# Antibody Fv variants against an Actinomycetes nucleoid-associated protein

Target sequence: MAHENEMQDFMRQAQEITAQMRAASEQMARHEVVGTAADGAVRVAMTPTGDVSSVRIESRAVDLDDLPRLERHVAQAVQNALDNVRGVAEQLMRPLTDGLSRLGEE

Starting Fv: VH: EVQLVQSGAEVKKPGSSVKVSCKASGGTDDDYSISWVRQAPGQGLEWMGGIRPRFGWTNYAQKFQGRVTITADESTSTAYMELSSLRSEDTAVYYCARIDETAGYDAFDSWGQGTLVTVSS VL: NFMLTQPHSVSESPGKTVTISCTRSSGNIFALPVYWYQQRPGSAPTTVIYRNFYRPSGVPDRFSGSIDSSSNSASLTISGLKTEDEADYYCQSYDDSLMVHVFGGGTKLTVL

Modelled complex:
């Protein structure tokens, strides 16, 4: 009796957290974030799920005698976009991780 | 840690020009940008424009386009902002501010002390 | 292009919590990161939040940042208010269509 009721409460809380995770995932999919480098001359747009939507490189960022510098700017813009995606995902997931922590305590 | 030191306060007449300098010391490299931000008495921060010195790239806020010129001298680690056709409403504190592109920050991580420009008749 | 709108002033008592909003007029608040600056009277601004959420070294953990897509806004929250927190606060972001930096109008925080 008490064991069955505790299991039913556990399963209900787990289902609620799963629904919240799905909603957060859908919210993340609707946003697009941008990482920039070279004072805005290199821009990378991503979804919060990590899909690259676009890359924009202005001609002023290109020195054909120094392509490694452009490569470093692109890498930086990608990294900045990924850092922004991570930050947005962490904020959206914080209510869920609080719920998971309470579930684990019980 | 980069420090930005600006030139001293100036008093100007309407119709004249002012040129403010901003010298960087410490940690300078070729992956940074310098912006100029002004603040009229009792007002908020207003971005005027910026330069990426290694490339000579400049961008200006539309409000200042045609009146502001931003330059840099990499041999002295100094940026300059020149504002022409001064009016009384140009009375403000002018800040330079730096973005360190190599650190991956997009924030203005260093600010000069500000330069008061007073435009009076 | 877009504007960032902040309340002109907020006030609260020591030990309490205040939230300063920063609403983006067009486009998505998530598109580019929001930064927060503190300016004490007579001083240059200093960064208190970068990339929406993060504190530079030396900024107390009672400062926090958040963003909210439903209101299209960013927020600076200061808990455990101290009298030294009395300052002007500005949000800032980048407009990548015009390649310009955009500041909010600023919020004067008074700590009673």
């Amino acid at each position: 009796m008490a064991h069955e009721n505790e299991m039913q409460d556990f399963m209900r809380q787990a289902q609620e957290i799963t629904a919240q995770m799905r909603a957060a995932s859908e919210q993340m999919a609707r946003h697009e974030v941008v990482g920039t480098a070279a004072d805005g001359a290199v821009r990378v747009a991503m979804t919060p799920t990590g899909d690259v939507s676009s890359v924009r490189i202005e001609s002023r960022a290109v020195d054909l005698d120094d392509l490694p510098r452009l490569e470093r700017h692109v890498a930086q813009a990608v990294q900045n976009a990924l850092d922004n995606v991570r930050g947005v995902a962490e904020q959206l997931m914080r209510p869920l991780t609080d719920g998971l922590s309470r579930l684990g305590e019980e | 840690e980069v420090q930005l030191v600006q030139s001293g306060a100036e008093v100007k007449k309407p119709g004249s020009s002012v040129k403010v300098s901003c010298k960087a010391s410490g940690g300078t490299d070729d992956d940074y940008s310098i912006s100029w931000v002004r603040q009229a008495p009792g007002q908020g921060l207003e971005w005027m424009g910026g330069i990426r010195p290694r490339f000579g790239w400049t961008n200006y806020a539309q409000k200042f386009q045609g009146r502001v010129t931003i330059t840099a001298d990499e041999s002295t680690s100094t940026a300059y902002m020149e504002l022409s056709s001064l009016r009384s409403e140009d009375t403000a504190v002018y800040y330079c501010a730096r973005i360190d592109e190599t650190a991956g920050y997009d924030a203005f991580d260093s600010w000069g002390q500000g330069t008061l420009v007073t435009v009076s008749s | 292009n877009f504007m960032l709108t902040q309340p002109h002033s907020v006030s609260e008592s020591p030990g309490k919590t205040v939230t300063i909003s920063c609403t983006r007029s067009s486009g998505n608040i998530f598109a580019l990161p929001v930064y927060w600056y503190q300016q004490r009277p007579g001083s240059a601004p200093t960064t208190v939040i970068y990339r929406n959420f993060y504190r530079p070294s030396g900024v107390p953990d009672r400062f926090s940042g958040s963003i909210d897509s439903s209101s299209n806004s960013a927020s600076l929250t200061i808990s455990g208010l101290k009298t030294e927190d009395e300052a002007d606060y500005y949000c800032q972001s980048y407009d990548d269509s015009l390649m310009v930096h955009v500041f909010g109008g600023g919020t004067k925080l008074t700590v009673l």

The site on this nucleoid-associated protein spans a strand and loop from H31 to R43, a mostly charged stretch from R56 to D66, and a helical face from R69 to Q91. Everything said here about structures and binding comes from computational prediction rather than measurement. Residues are numbered sequentially along each chain, without an antibody numbering scheme. Each step starts from the best design so far and is compared with it.

## Step 1: heavy-chain 57 and light-chain 33

Heavy-chain W to L at position 57, together with light-chain P to I at position 33, ranks better, and both mutations are carried forward. In CDR-H2, leucine still rests against target R60 but gives up tryptophan's hydrogen bond to its backbone and the contacts with target A38 and A61. In CDR-L1, where proline only grazes the surface, isoleucine lies along target V34, G35 and T36. That strand contact may drive the gain, but neither mutation is tested alone.

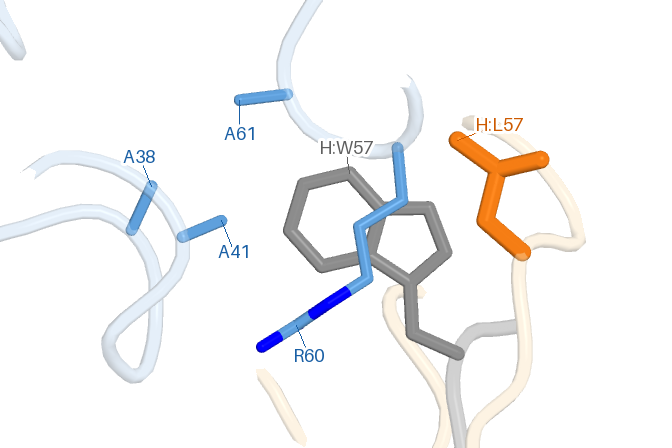
Heavy-chain W to L at position 57 near target A38, A41, R60 and A61, with the old side chain gray, the new one orange and target residues blue. Throughout, dashed lines are the polar contacts of just the one model drawn; the text goes by what most predictions agree on, which may be fewer bonds.

## Step 2: light-chain 28 and 30

With light-chain N to H at position 28 and F to H at position 30, predicted binding is far weaker. In the parent's CDR-L1, N28 hydrogen-bonds to target H31, and F30 sits against target H31 and V88. The variant cannot be placed reliably. Histidine may be too polar to replace phenylalanine, though either mutation could be responsible.

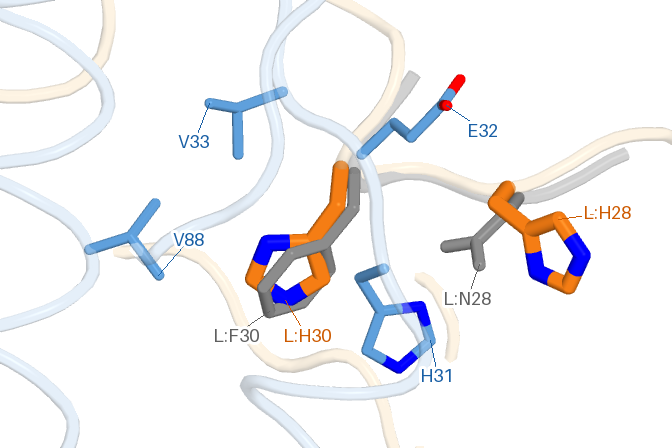
Light-chain N to H at position 28 and F to H at position 30, overlaid on the earlier pose near target H31 and V88.

## Step 3: light-chain 54

Light-chain Y to P at position 54 comes out behind in the prediction. This CDR-L2 tyrosine hydrogen-bonds to the backbone of target D83, whereas proline makes no lasting contact. Proline lacks a hydrogen-bond donor and may also strain the loop.

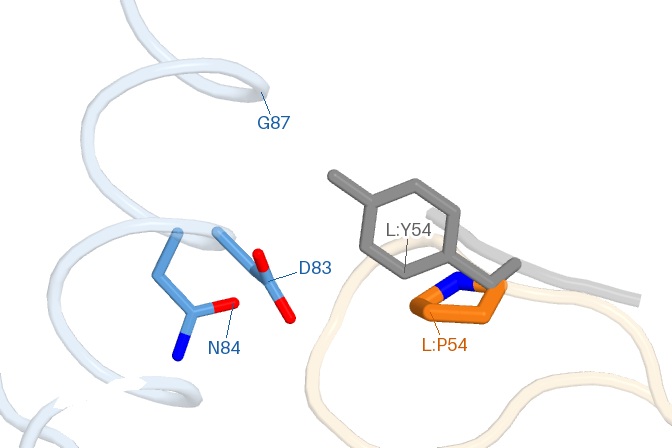
Light-chain Y to P at position 54, beside target D83, N84 and G87.

## Step 4: light-chain 30

Light-chain F to L at position 30 is predicted to diminish binding sharply. No dependable pose remains to show what replaces the ring's contacts with target H31 and V88. Since leucine is also hydrophobic, this patch probably needs the size or flat face of phenylalanine.

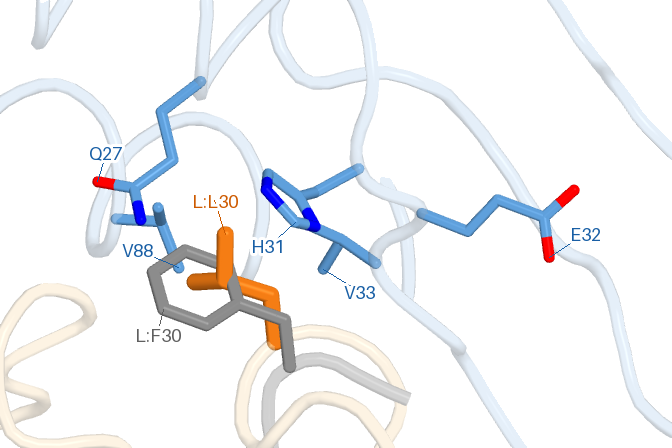
Light-chain F to L at position 30, among target H31, V33 and V88.

## Step 5: light-chain 31

Light-chain A to Y at position 31 ranks far worse. The backbone of this CDR-L1 alanine hydrogen-bonds to target R43. A bulky ring may keep the loop from approaching the target, but the variant's placement is too uncertain to confirm that.

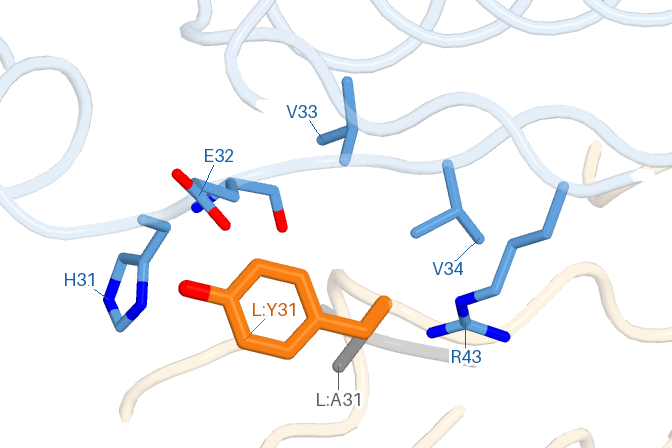
Light-chain A to Y at position 31, overlaid on the earlier pose near target V34 and R43.

## Step 6: heavy-chain 52 and light-chain 53

The variant with heavy-chain R to Y at position 52 and light-chain F to I at position 53 is expected to be a weaker binder. In CDR-H2, tyrosine retains arginine's hydrogen bonding to target H73 and also reaches target A38 and R69. In CDR-L2, phenylalanine covers target G87, V88 and Q91, while isoleucine only skims that helix. Lost helix coverage, lost positive charge or both may outweigh the new contacts.

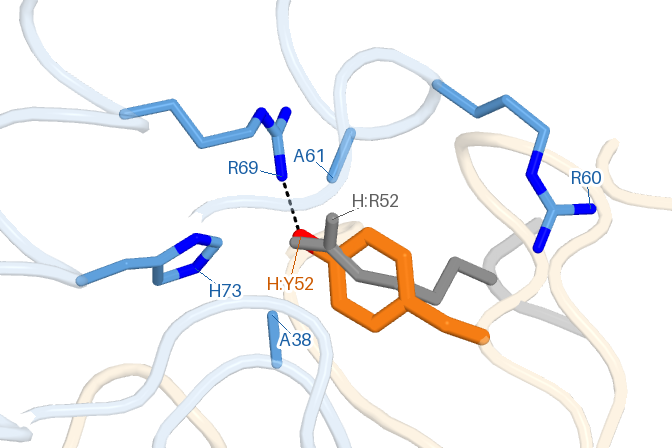
Heavy-chain R to Y at position 52, with target A38, R69 and H73.

## Step 7: heavy-chain 31 and 52

Pairing heavy-chain D to Y at position 31 with R to L at position 52 ranks worse. The CDR-H1 aspartate forms a salt bridge with target R69 and a hydrogen bond with target H73. Tyrosine stays against that arginine and bonds to target D66, but offers no opposite charge. Leucine drops heavy-chain R52's own bond to target H73, so lost polar pairing at either position could explain the result.

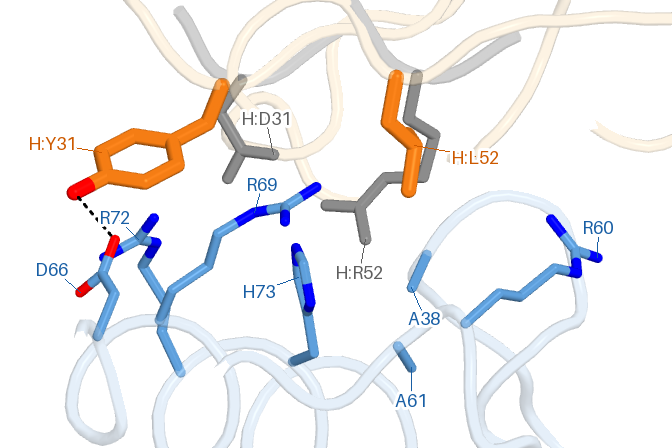
Heavy-chain D to Y at position 31 and R to L at position 52, near target D66, R69 and H73.

## Step 8: light-chain 30 and 51

Light-chain F to E at position 30 plus R to W at position 51 comes out far behind in the prediction. The first puts a charge where the ring meets target H31 and V88. The second removes a CDR-L2 arginine that lies against target N80 and forms a salt bridge with target D83. Both look unfavorable, and no trustworthy pose emerges.

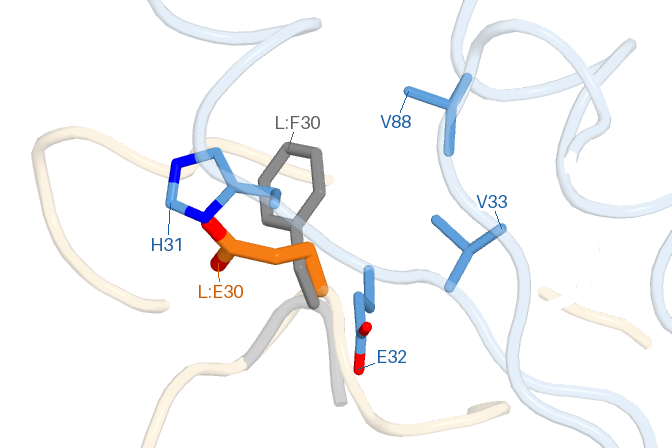
Light-chain F to E at position 30, overlaid on the earlier pose near target H31, V33 and V88.

## Step 9: light-chain 94

Light-chain Y to L at position 94 is predicted to boost binding and is kept. The CDR-L3 tyrosine touches target G40 and hydrogen-bonds to target E58 and R60, while leucine merely brushes target D39 and G40. Elsewhere, heavy-chain R52 gains contact with target A38, and light-chain M99 trades target E58 for G40. A smaller side chain may let its neighbors settle, but the contacts do not clearly explain the gain.

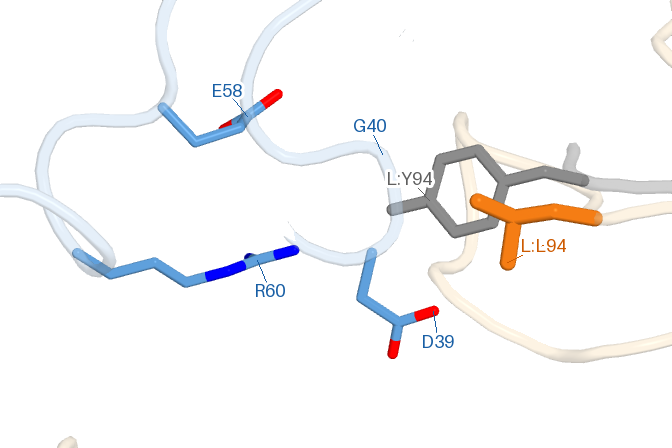
Light-chain Y to L at position 94, with target D39, G40, E58 and R60.

## Step 10: light-chain 33

Predicted binding is much weaker after light-chain I to K at position 33. Isoleucine covers target V34, G35 and T36, and the lysine variant finds no convincing fit. Burying a long, charged side chain against this uncharged stretch is probably costly.

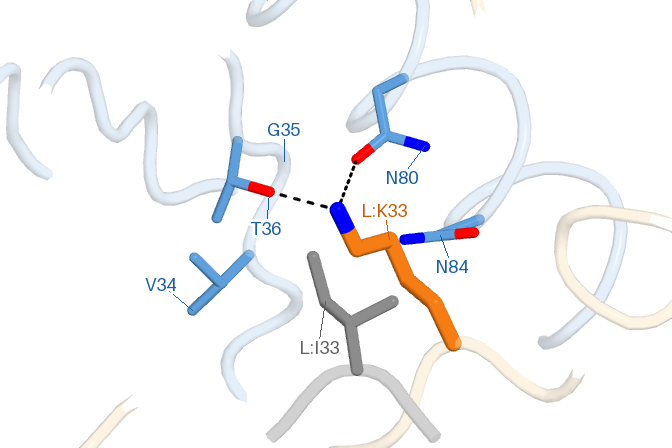
Light-chain I to K at position 33, beside target V34, G35 and T36.

## Step 11: heavy-chain 106

Heavy-chain D to E at position 106 comes out ahead in the prediction and joins the best design so far. The CDR-H3 aspartate scarcely reaches target T36 and N80. Glutamate rests on target A37 and hydrogen-bonds to the backbone of target D39. With the charge unchanged, extra reach is the likely benefit.

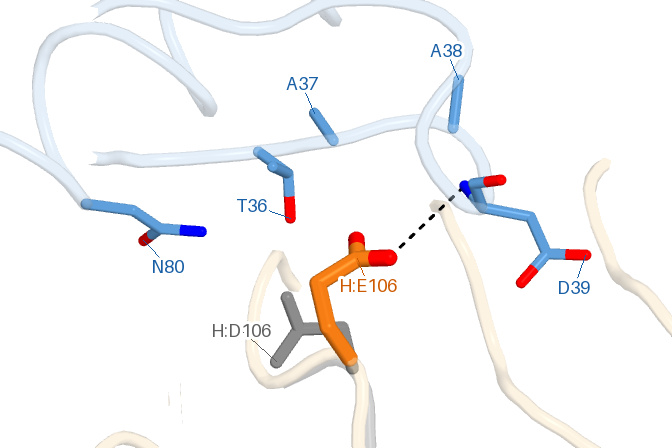
Heavy-chain D to E at position 106, near target T36, A37, D39 and N80.

## Step 12: light-chain 33

Light-chain I to N at position 33 ranks about the same, so isoleucine stays. Asparagine exchanges nonpolar strand contact for hydrogen bonds to target N84 and the backbone of target V34, while light-chain N52 loses its bond to target N84. The position seems to accept either kind of interaction from a medium-sized, neutral residue.

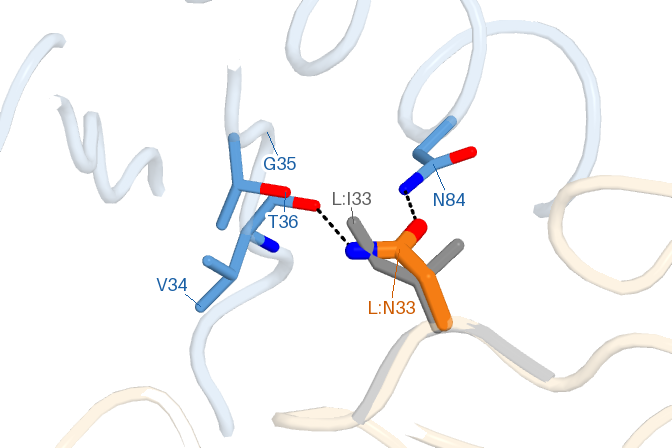
Light-chain I to N at position 33, with target V34, G35, T36 and N84.

## Step 13: heavy-chain 33

Heavy-chain S to P at position 33 is predicted to diminish binding. Both residues touch target D39, but nearby heavy-chain D31 loses its salt bridge with target R72 and its hydrogen bond to target H73. Proline may therefore act indirectly, by reshaping CDR-H1.

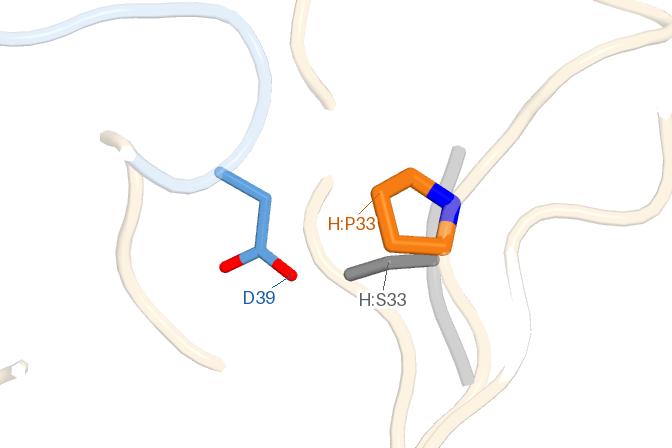
Heavy-chain S to P at position 33, next to target D39.

## Step 14: heavy-chain 52

Heavy-chain R to H at position 52 ranks worse. Arginine stretches across target A38 and D39, whereas histidine holds no consistent contact. Heavy-chain R54 also loses a salt bridge with target D63. Arginine's length and charge probably suit this acidic loop, consistent with steps 6 and 7.

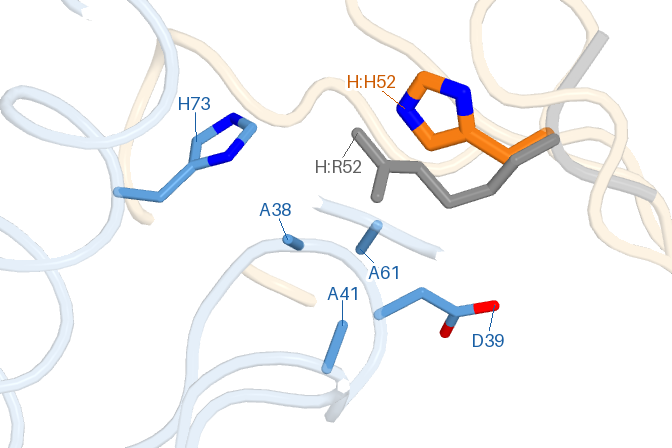
Heavy-chain R to H at position 52, near target A38, D39 and H73.

## Step 15: light-chain 32

Light-chain L to Y at position 32 leaves predicted binding essentially unchanged and is not kept. Either side chain makes only glancing contact with target V34, suggesting that this CDR-L1 position contributes little directly.

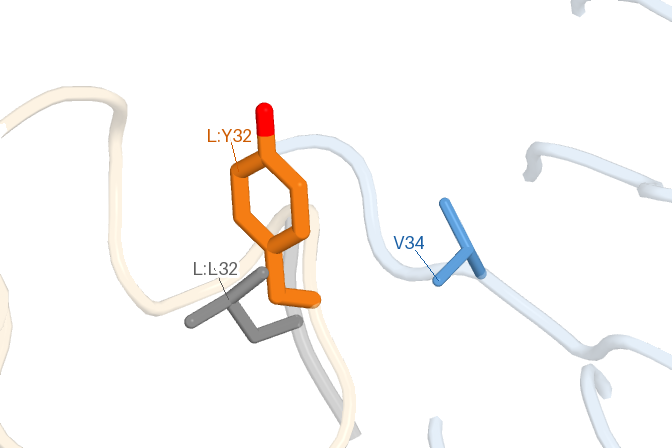
Light-chain L to Y at position 32, beside target V34.

## Step 16: heavy-chain 101

With heavy-chain E to K at position 101, the Fv is expected to be a far weaker binder. This CDR-H3 glutamate lies against target A38 and D39 and hydrogen-bonds to their backbone, despite the nearby like charge. The lysine variant has no well-defined pose. Lysine may fit poorly against backbone groups that suit a hydrogen-bond acceptor, even with an acidic residue close by.

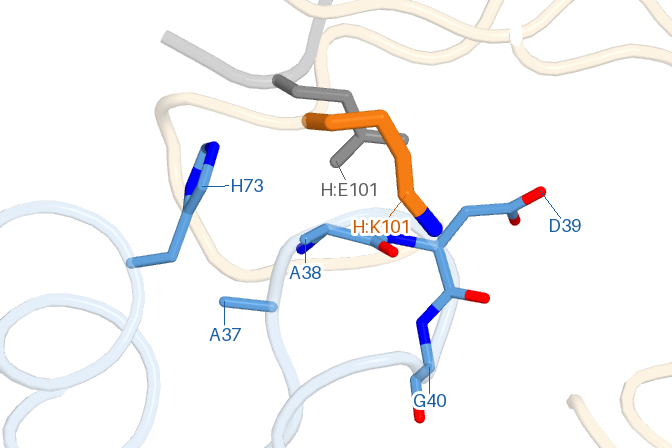
Heavy-chain E to K at position 101, overlaid on the earlier pose near target A38 and D39.

## Step 17: light-chain 94 and 97

Together, light-chain L to N at position 94 and S to D at position 97 rank far worse. In the parent's CDR-L3, leucine lightly touches target D39 and G40, and serine grazes target R56. These slight contacts do not explain so large a drop, and the variant cannot be positioned with confidence.

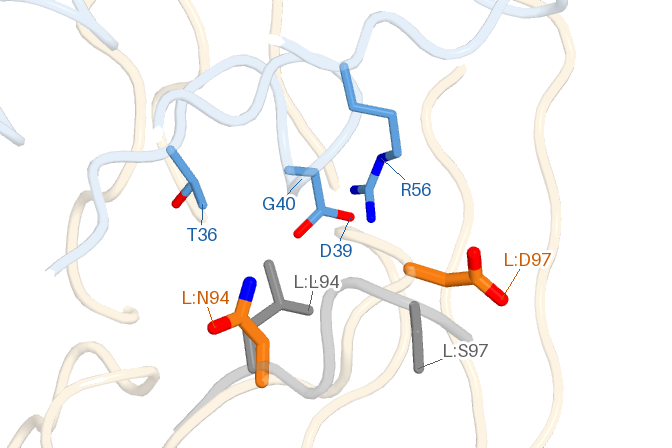
Light-chain L to N at position 94 and S to D at position 97, overlaid on the earlier pose near target D39, G40 and R56.

## Step 18: heavy-chain 101 and 104

Heavy-chain E to T at position 101 with G to Q at position 104 comes out about level in the prediction, and neither is kept. Threonine still touches target A38 but lacks glutamate's hydrogen bonds, and glutamine loses glycine's backbone bond to target N80. New hydrogen bonds from heavy-chain S33, A103 and E106 to target D39, Q76 and A38, respectively, may compensate.

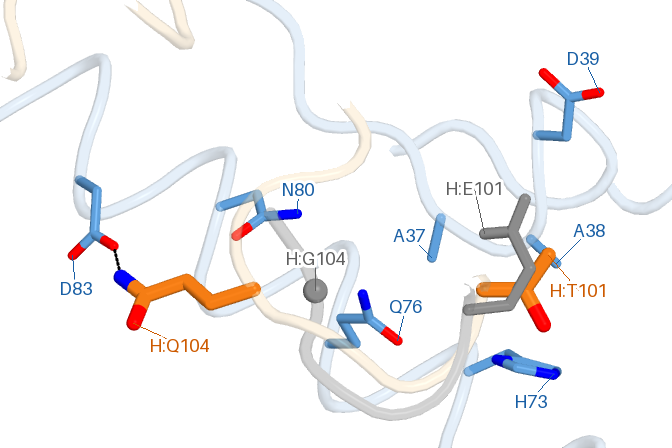
Heavy-chain E to T at position 101 and G to Q at position 104, with target A38, D39, Q76 and N80.

## The best design and what the predictions favor

The design from step 11 is best overall and ranks far better than the start. It carries heavy-chain L57 and E106 and light-chain I33 and L94, and its interface is predicted with confidence.

Final Fv: VH: EVQLVQSGAEVKKPGSSVKVSCKASGGTDDDYSISWVRQAPGQGLEWMGGIRPRFGLTNYAQKFQGRVTITADESTSTAYMELSSLRSEDTAVYYCARIDETAGYEAFDSWGQGTLVTVSS VL: NFMLTQPHSVSESPGKTVTISCTRSSGNIFALIVYWYQQRPGSAPTTVIYRNFYRPSGVPDRFSGSIDSSSNSASLTISGLKTEDEADYYCQSLDDSLMVHVFGGGTKLTVL

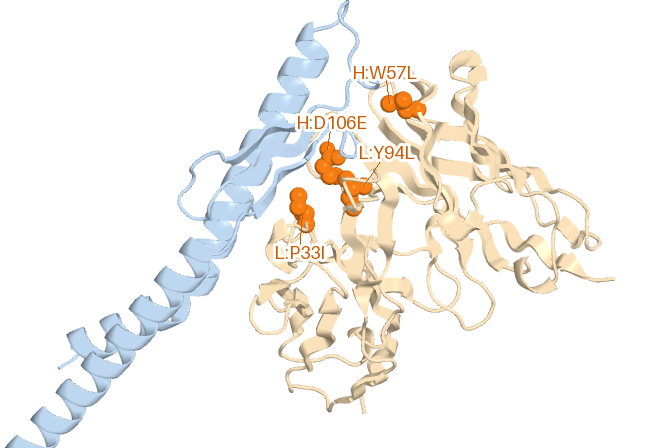
The final complex, with the target pale blue, the binder pale orange and side chains that differ from the start as orange spheres.

On the light chain, the predictions favor phenylalanine at position 30 against target H31, V33 and V88, a small residue at 31, and neutral isoleucine or asparagine at 33 along the target strand. Leucine is preferred to tyrosine at 94. Light-chain R51, F53 and Y54 supply a positive charge and aromatic surfaces for the target helix from N80 to V88, although only Y54 is tested alone.

On the heavy chain, they favor long side chains that reach the target's A37 to D39 loop: arginine at 52 and glutamate at 106. Glutamate also suits 101, where threonine is tolerated alongside Q104. Acidic heavy-chain D31 complements target R69 and R72.

The predictions argue against lysine at light-chain 33 or heavy-chain 101, proline at light-chain 54 or heavy-chain 33, a bulky ring at light-chain 31, and giving up light-chain F30.